User: A tyrosine sits in a loop of my target, a gamma-glutamylcyclotransferase from Methylococcaceae, with glutamates close by. I have a 93-residue minibinder for that site.

Target: MPLNLNRLFVYGSLKRGTDHPMHKRMLRFCSFLEPARMQGYLYQLEGYPGAVQTGDDQWIQGELYRIEQAVGLFDLLDGYEECSKAFKPPHEYTREAIEVITESGQQLRAWVYLYNFSITGRQRIASGCY

Starting binder: MLTEEQKEAIRSLMRALEEAAKRRAEEEGEDPEEALRELRSSKAYVRIQGMLERGEVDDLEEFMRNLERLARAFASEAVGEDAIEELREALRQ

Co-folded model of the target and the binder:
């Protein structure tokens, strides 16, 4: 079990400016810090993206948030990502703690929802920006 | 590949879900347009819309699970099991 982590990295529909209602709801439990990036490949799915972690020199651009109320945040987001206990495995997304690099250059660990299904036939978003 | 009749059956059920979500919000003193936005942004709704745009249902059981998730979350009493079962039968064709 990682140490108590108080950061969340988002790379898709939950980013600022998407007009997704979940963005407003998650802000009850967290606050924006700065842009950040993770090593990974970004894929276009059915109307939303999925990130797969990699050690290659490929980057996903996203946003880092400070977690103010972890229980409320994860109840909300695990439900939205359909990976809470109410959903039978396997889950399309899993919540993992991974290393990210902030825009200010800081290397730290953050929670991220990573895509957990096959990417066969999915189109890669080469820019890393959703 | 979905026939035009199957696509219209799906669209009809989706419209019923939207109306049910708005009605439920009004009954609970909530904003019906916000409830509609939440329905339309759910992953189950987005998956179903993607299938309609492609004209394909690759996995009928996954499709039906998405419909059941929507009905349970947003409209369980207003969109009855009869409508969902009727669509399941239409998609088996």
């Amino acid at each position: 079990m990682p140490l108590n982590l108080n950061r969340l990295f988002v790379y898709g529909s939950l980013k600022r400016g998407t007009d997704h209602p979940m963005h407003k709801r998650m802000l009850r439990f967290c606050s924006f810090l700065e842009p950040a990036r993770m090593q990974g490949y970004l894929y276009q799915l059915e109307g939303y993206p999925g990130a797969v972690q990699t050690g290659d020199d490929q980057w996903i651009q996203g946003e880092l948030y400070r977690i103010e109320q972890a229980v409320g945040l994860f109840d909300l987001l695990d439900g939205y990502e359909e990976c809470s206990k109410a959903f039978k495995p396997p889950h399309e997304y899993t919540r993992e703690a991974i290393e990210v690099i902030t825009e200010s250059g800081q290397q730290l660990r953050a929670w991220v929802y990573l895509y957990n299904f096959s990417i066969t036939g999915r189109q890669r978003i080469a820019s890393g920006c959703y | 590949m979905l026939t035009e009749e199957q696509k219209e059956a799906i669209r009809s059920l989706m419209r019923a879900l939207e109306e049910a979500a708005k009605r439920r919000a009004e009954e609970e003193g909530e904003d019906p347009e916000e409830a509609l936005r939440e329905l339309r942004s759910s992953k189950a709704y987005v998956r179903i819309q993607g299938m309609l745009e492609r004209g394909e249902v690759d996995d009928l059981e996954e499709f039906m699970r998405n419909l059941e998730r929507l009905a349970r979350a947003f409209a369980s009493e207003a969109v009855g099991e009869d409508a969902i079962e009727e669509l399941r039968e239409a998609l088996r064709q």

How do the two meet?

Model: Every structure and outcome here is a computer prediction of binding, based on a modelled interface rather than a measurement. The tyrosine is target Y48, and the binder's third helix lies against it. Binder K43 rests on target Y48 and Y80 and forms a salt bridge with E81. Binder V46 covers target G47 and Y48. Binder R47 leans on Y48, hydrogen bonds to it and pairs with target E82 and E92, while binder R54 pairs with target E46.

On one side, the binder's second helix meets target D19, H20, P21 and K24. On the other, its fourth helix reaches target E82 and F87.

User: What does E34Q do to the starting design?

Model: Predicted affinity is about the same. In the binder's second helix, E34 forms a salt bridge with target K24, whereas the neutral glutamine only grazes target P21. That charge pair seems to contribute little, as is common for salt bridges open to water. The start remains the running best.

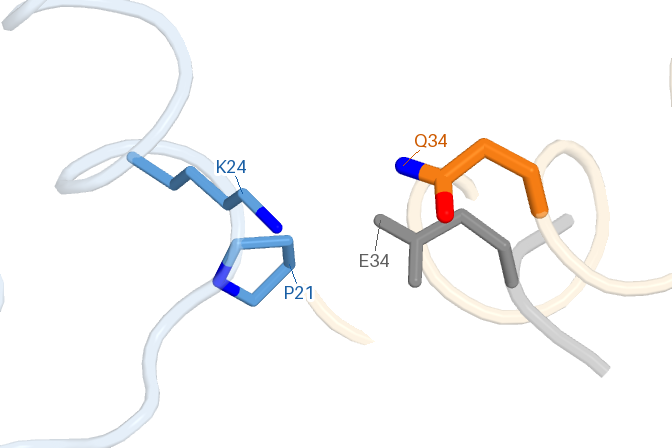
E34Q is shown with target P21 and K24, with the old side chain in gray, the new one in orange and target residues in blue. Dashes in these pictures mark polar contacts in a single prediction; the text follows the consensus of the predictions, so the two can differ.

User: And R23A, in the first helix?

Model: It leaves predicted affinity essentially unchanged. Neither arginine nor alanine makes lasting contact with the target from this position, so the interface has little to gain or lose. The change is not kept.

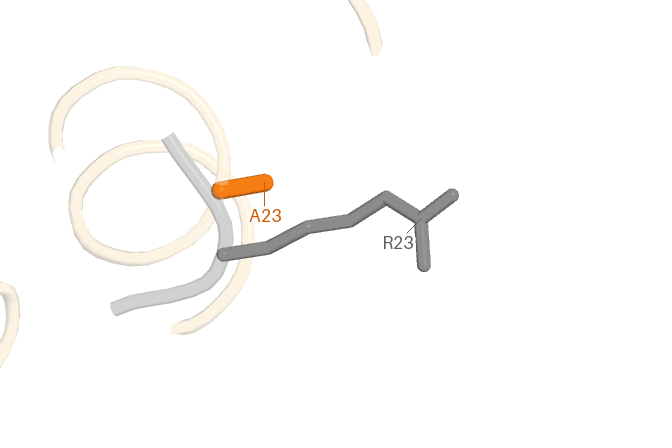
R23A is shown with no target residue near enough to draw.

User: How does R37L+E38V+R69H fare?

Model: Predicted affinity is lower. In the running best, R37 of the second helix has a salt bridge to target D19 and a hydrogen bond to its backbone, and binder E38 rests against target P21. R69, in the fourth helix, pairs with target E82 and touches F87.

Leucine cannot replace arginine's polar bonds, and histidine is shorter and mostly neutral, so lost charge pairing is a plausible cause. However, the candidate has no reliable placement on the target, and no single change can be blamed.

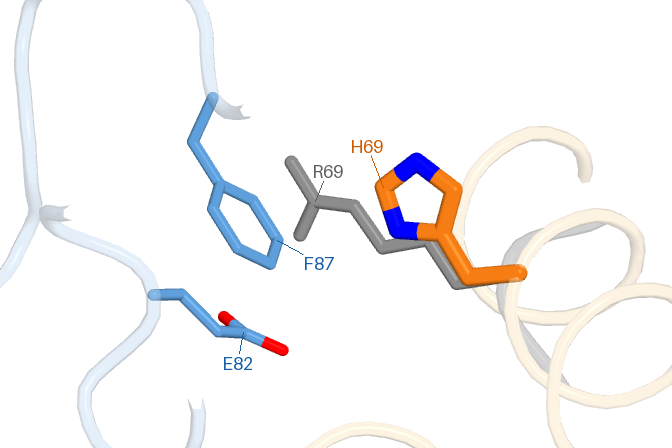
R69H is shown with target E82 and F87, with the candidate laid onto the earlier design's pose.

User: What about R37N+E38I+R47K?

Model: This combination is expected to reduce affinity sharply. It alters the binder residues facing target D19 and P21, along with the third-helix arginine that links target Y48, E82 and E92. Lysine keeps the positive charge but lacks arginine's flat, branched end, which can bond in several directions at once. That could matter, though the new contacts are uncertain and the changes come together.

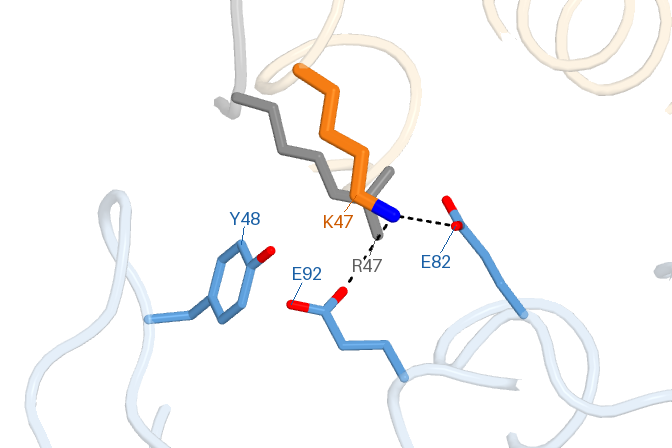
R47K is shown with target Y48, E82 and E92.

User: What happens with R47H alone?

Model: Predicted affinity is far lower, and here the loss belongs to one position. The candidate cannot be placed with confidence, but histidine is probably too short and too weakly charged to reach target E82 and E92 while also holding Y48, as arginine does.

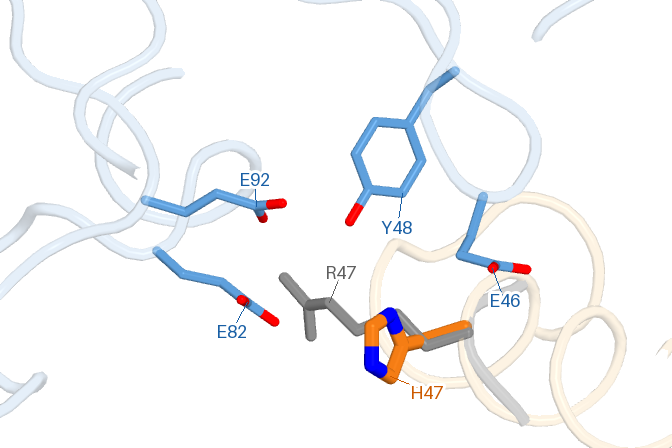
R47H is overlaid on the earlier design's pose beside target E46, Y48, E82 and E92.

User: How about E38I+S41L+V46N?

Model: A large drop in affinity is predicted. In the running best, E38 and S41 of the second helix both touch target P21, and S41 also lies against target H20 and makes a backbone hydrogen bond to it. Binder V46 offers a nonpolar surface to target G47 and Y48.

Leucine might crowd the first spot, and polar asparagine might be a poor partner for the tyrosine ring. With no dependable pose for the candidate, these remain guesses.

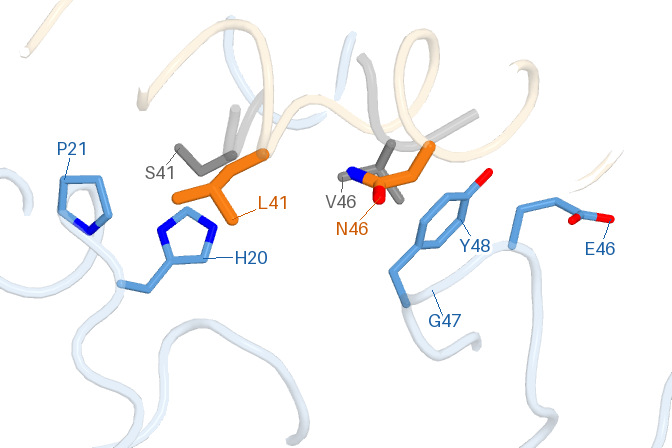
S41L and V46N are shown with target H20, P21, E46, G47 and Y48.

User: What does K43F do in the third helix?

Model: It is expected to reduce affinity greatly. Lysine does two jobs here: its carbon chain lies along target Y48 and Y80, and its charged tip pairs with target E81. Phenylalanine is a common partner for tyrosines, but it is bulkier and cannot form the salt bridge. Either difference could explain why the candidate finds no convincing fit.

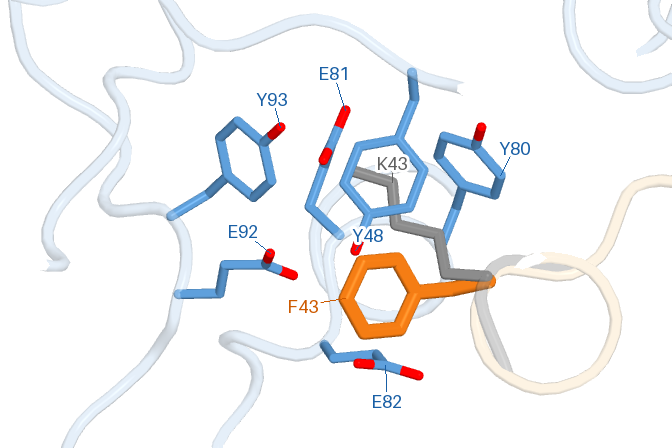
K43F is overlaid on the earlier design's pose among target residues including Y48, Y80 and E81.

User: And E34I+K43L+R54K?

Model: Predicted affinity is much lower, and the binding geometry is unresolved. The nonpolar replacements at binder positions 34 and 43 cannot pair with target K24 and E81, and lysine at 54 shortens the reach toward target E46. Since E34Q gives up the K24 pairing at little cost, the third-helix changes are the likelier causes, though this candidate does not separate them.

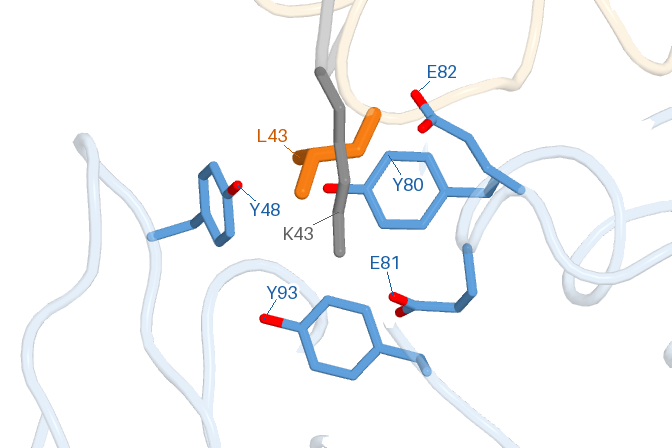
K43L is shown with target Y48, Y80, E81, E82 and Y93.

User: What is the outcome for R54F?

Model: On its own, it lowers predicted affinity steeply. Binder R54 forms a salt bridge from the third helix to target E46, in the same loop as Y48. No trustworthy pose emerges with phenylalanine, whose ring offers the carboxylate no positive partner. This suggests that salt bridges differ in worth, with this one mattering far more than the one to target K24.

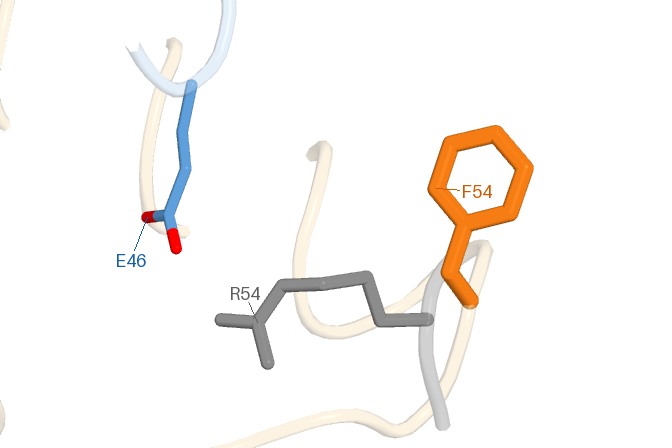
R54F is shown with target E46.

User: How does K43Y compare with the running best?

Model: Its predicted affinity is far lower. Tyrosine's hydroxyl can form hydrogen bonds, but it apparently cannot stand in for lysine's charge at target E81, or else the ring fits poorly beside target Y48 and Y80. As with phenylalanine, the new contacts cannot be assigned.

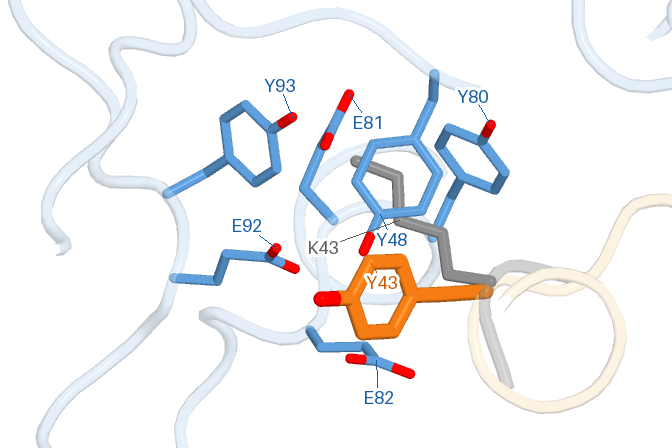
K43Y is overlaid on the earlier design's pose among target residues including Y48, Y80 and E81.

User: What about S41N?

Model: Predicted affinity holds about level. Like serine, asparagine sits against target H20 and P21 and keeps the backbone hydrogen bond to H20, so these contacts do not seem to need serine in particular. The starting design is still the running best.

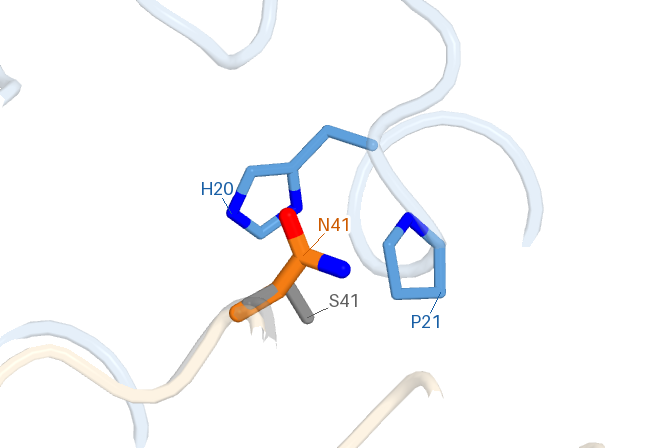
S41N is shown with target H20 and P21.

User: And V46L?

Model: This change is expected to enhance affinity greatly. Valine in the third helix touches target G47 and Y48, while leucine contacts just Y48. Elsewhere, binder R47 now lies against target E46, and binder R69 rests against its salt-bridge partner, target E82.

Leucine reaches farther and generally suits a helix better than valine, so it may seat the surrounding interface more snugly. V46L is carried forward as the running best.

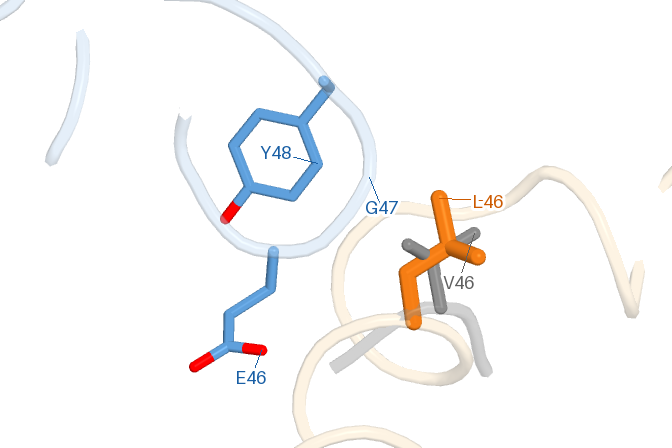
V46L is shown with target E46, G47 and Y48.

User: What does A73F do on that background?

Model: Predicted affinity is higher. Alanine in the fourth helix has no persistent contact with the target, but phenylalanine reaches A86 and F87 in a target loop. Neighboring binder R72 also gains a hydrogen bond to the backbone of A86. The ring probably helps by covering nonpolar surface without giving up an existing contact. The running best now carries V46L+A73F.

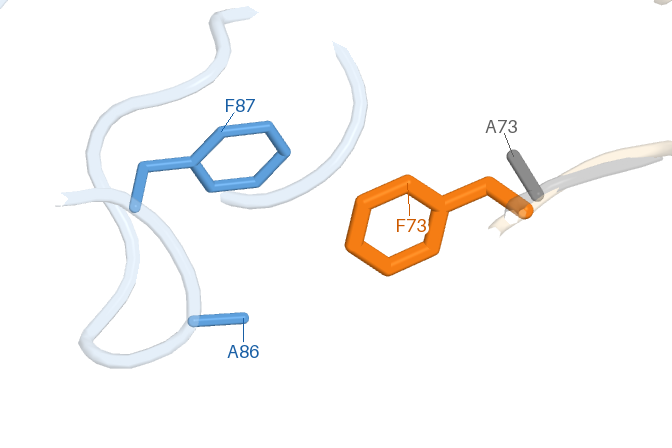
A73F is shown with target A86 and F87.

User: How does E38K+R69E+F73V turn out?

Model: It is expected to reduce affinity severely. In the running best, binder E38 touches target P21 and pairs with R25, binder R69 pairs with target E82 and touches F87, and binder F73 covers target A86 and F87.

Both charge reversals would put like charges together, and valine would shrink the nonpolar contact. Any of these could contribute, and the candidate has no clear bound arrangement. None of the changes is kept.

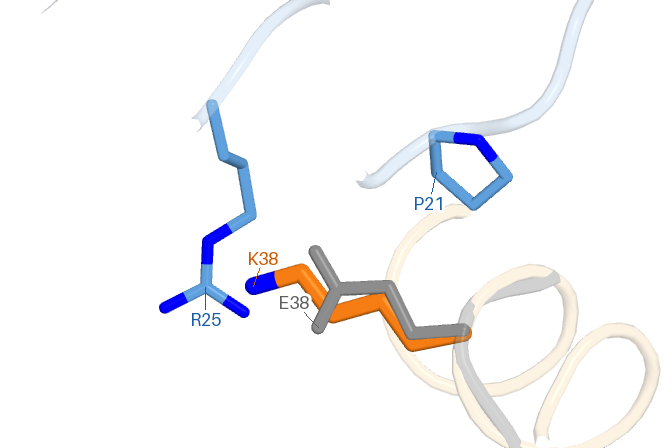
E38K is overlaid on the earlier design's pose beside target P21 and R25.

User: What about L13M+E28R+S41A?

Model: Together they raise predicted affinity. Binder positions 13 and 28, in the first helix, have no stable target contact before or after. Alanine at 41 keeps serine's contacts with target H20 and P21, including the backbone hydrogen bond.

The contacts therefore do not explain the gain. Alanine may steady the helix, or the added positive charge may suit this acidic site, but no change can be credited alone. All three join the running best.

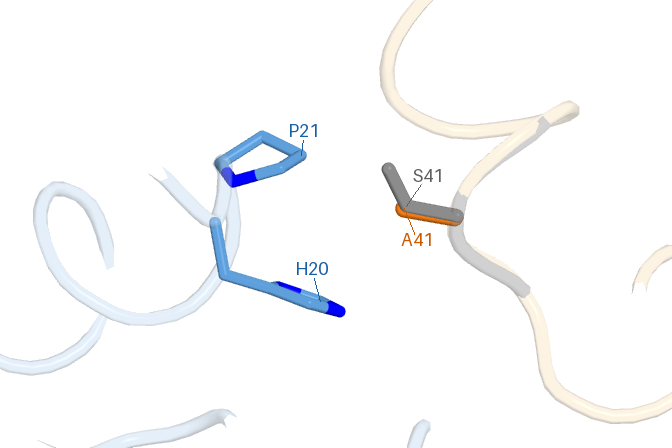
S41A is shown with target H20 and P21.

User: And K43V?

Model: Predicted affinity falls a long way, so lysine stays. In the running best, K43 lies against target Y48, Y80 and Y93 and pairs with E81. Valine is short and uncharged, and the candidate's position on the target becomes uncertain. Since both small and aromatic replacements do poorly, excess bulk alone is an unlikely explanation. The position appears to need a long, flexible chain ending in a positive charge.

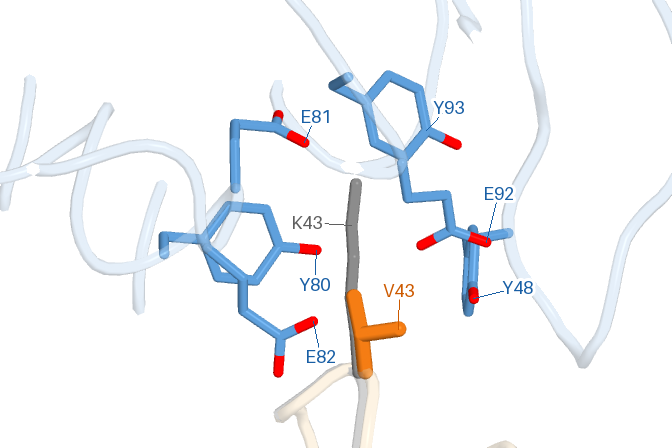
K43V is overlaid on the earlier design's pose among target residues including Y48, Y80, E81 and Y93.

User: Which design is best overall, and what does this target want from a binder?

Model: The best carries L13M+E28R+S41A+V46L+A73F. Its predicted affinity is far higher than the start's, and its interface is modelled with confidence.

Final binder: MLTEEQKEAIRSMMRALEEAAKRRAEERGEDPEEALRELRASKAYLRIQGMLERGEVDDLEEFMRNLERLARFFASEAVGEDAIEELREALRQ

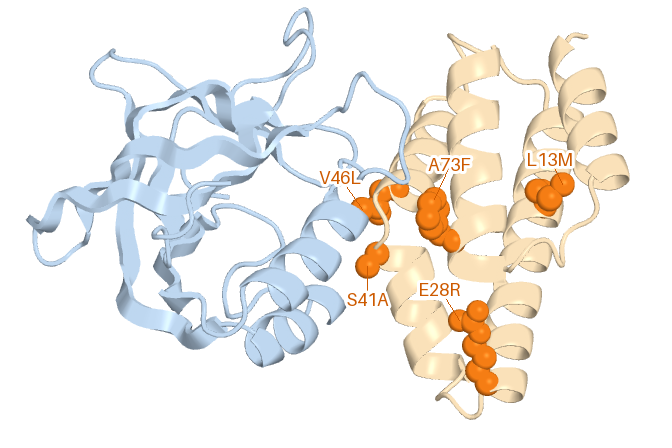
The whole final complex is shown with the target in pale blue, the binder in pale orange and side chains that differ from the start as orange spheres.

The predictions favor a third helix that surrounds target Y48 and supplies long, positive side chains to the nearby glutamates: binder K43 for target E81, R47 for E82 and E92, and R54 for E46. They also favor well-placed nonpolar groups, with leucine at binder position 46 against target Y48 and phenylalanine at 73 against target A86 and F87.

On the flanks, the favored design keeps binder R37 by target D19, E38 by P21 and R25, and R69 by E82 and F87, although the evidence for these comes only from combined changes. There is more freedom at binder position 41, which accommodates serine, asparagine or alanine, and positions 23 and 34 can lose their charge with little predicted effect.

The changes to avoid are those that trade the third helix's charge pairs for aromatic or nonpolar side chains and, less certainly, those that set like charges face to face. The predictions favor adding nonpolar contact while leaving those salt bridges intact.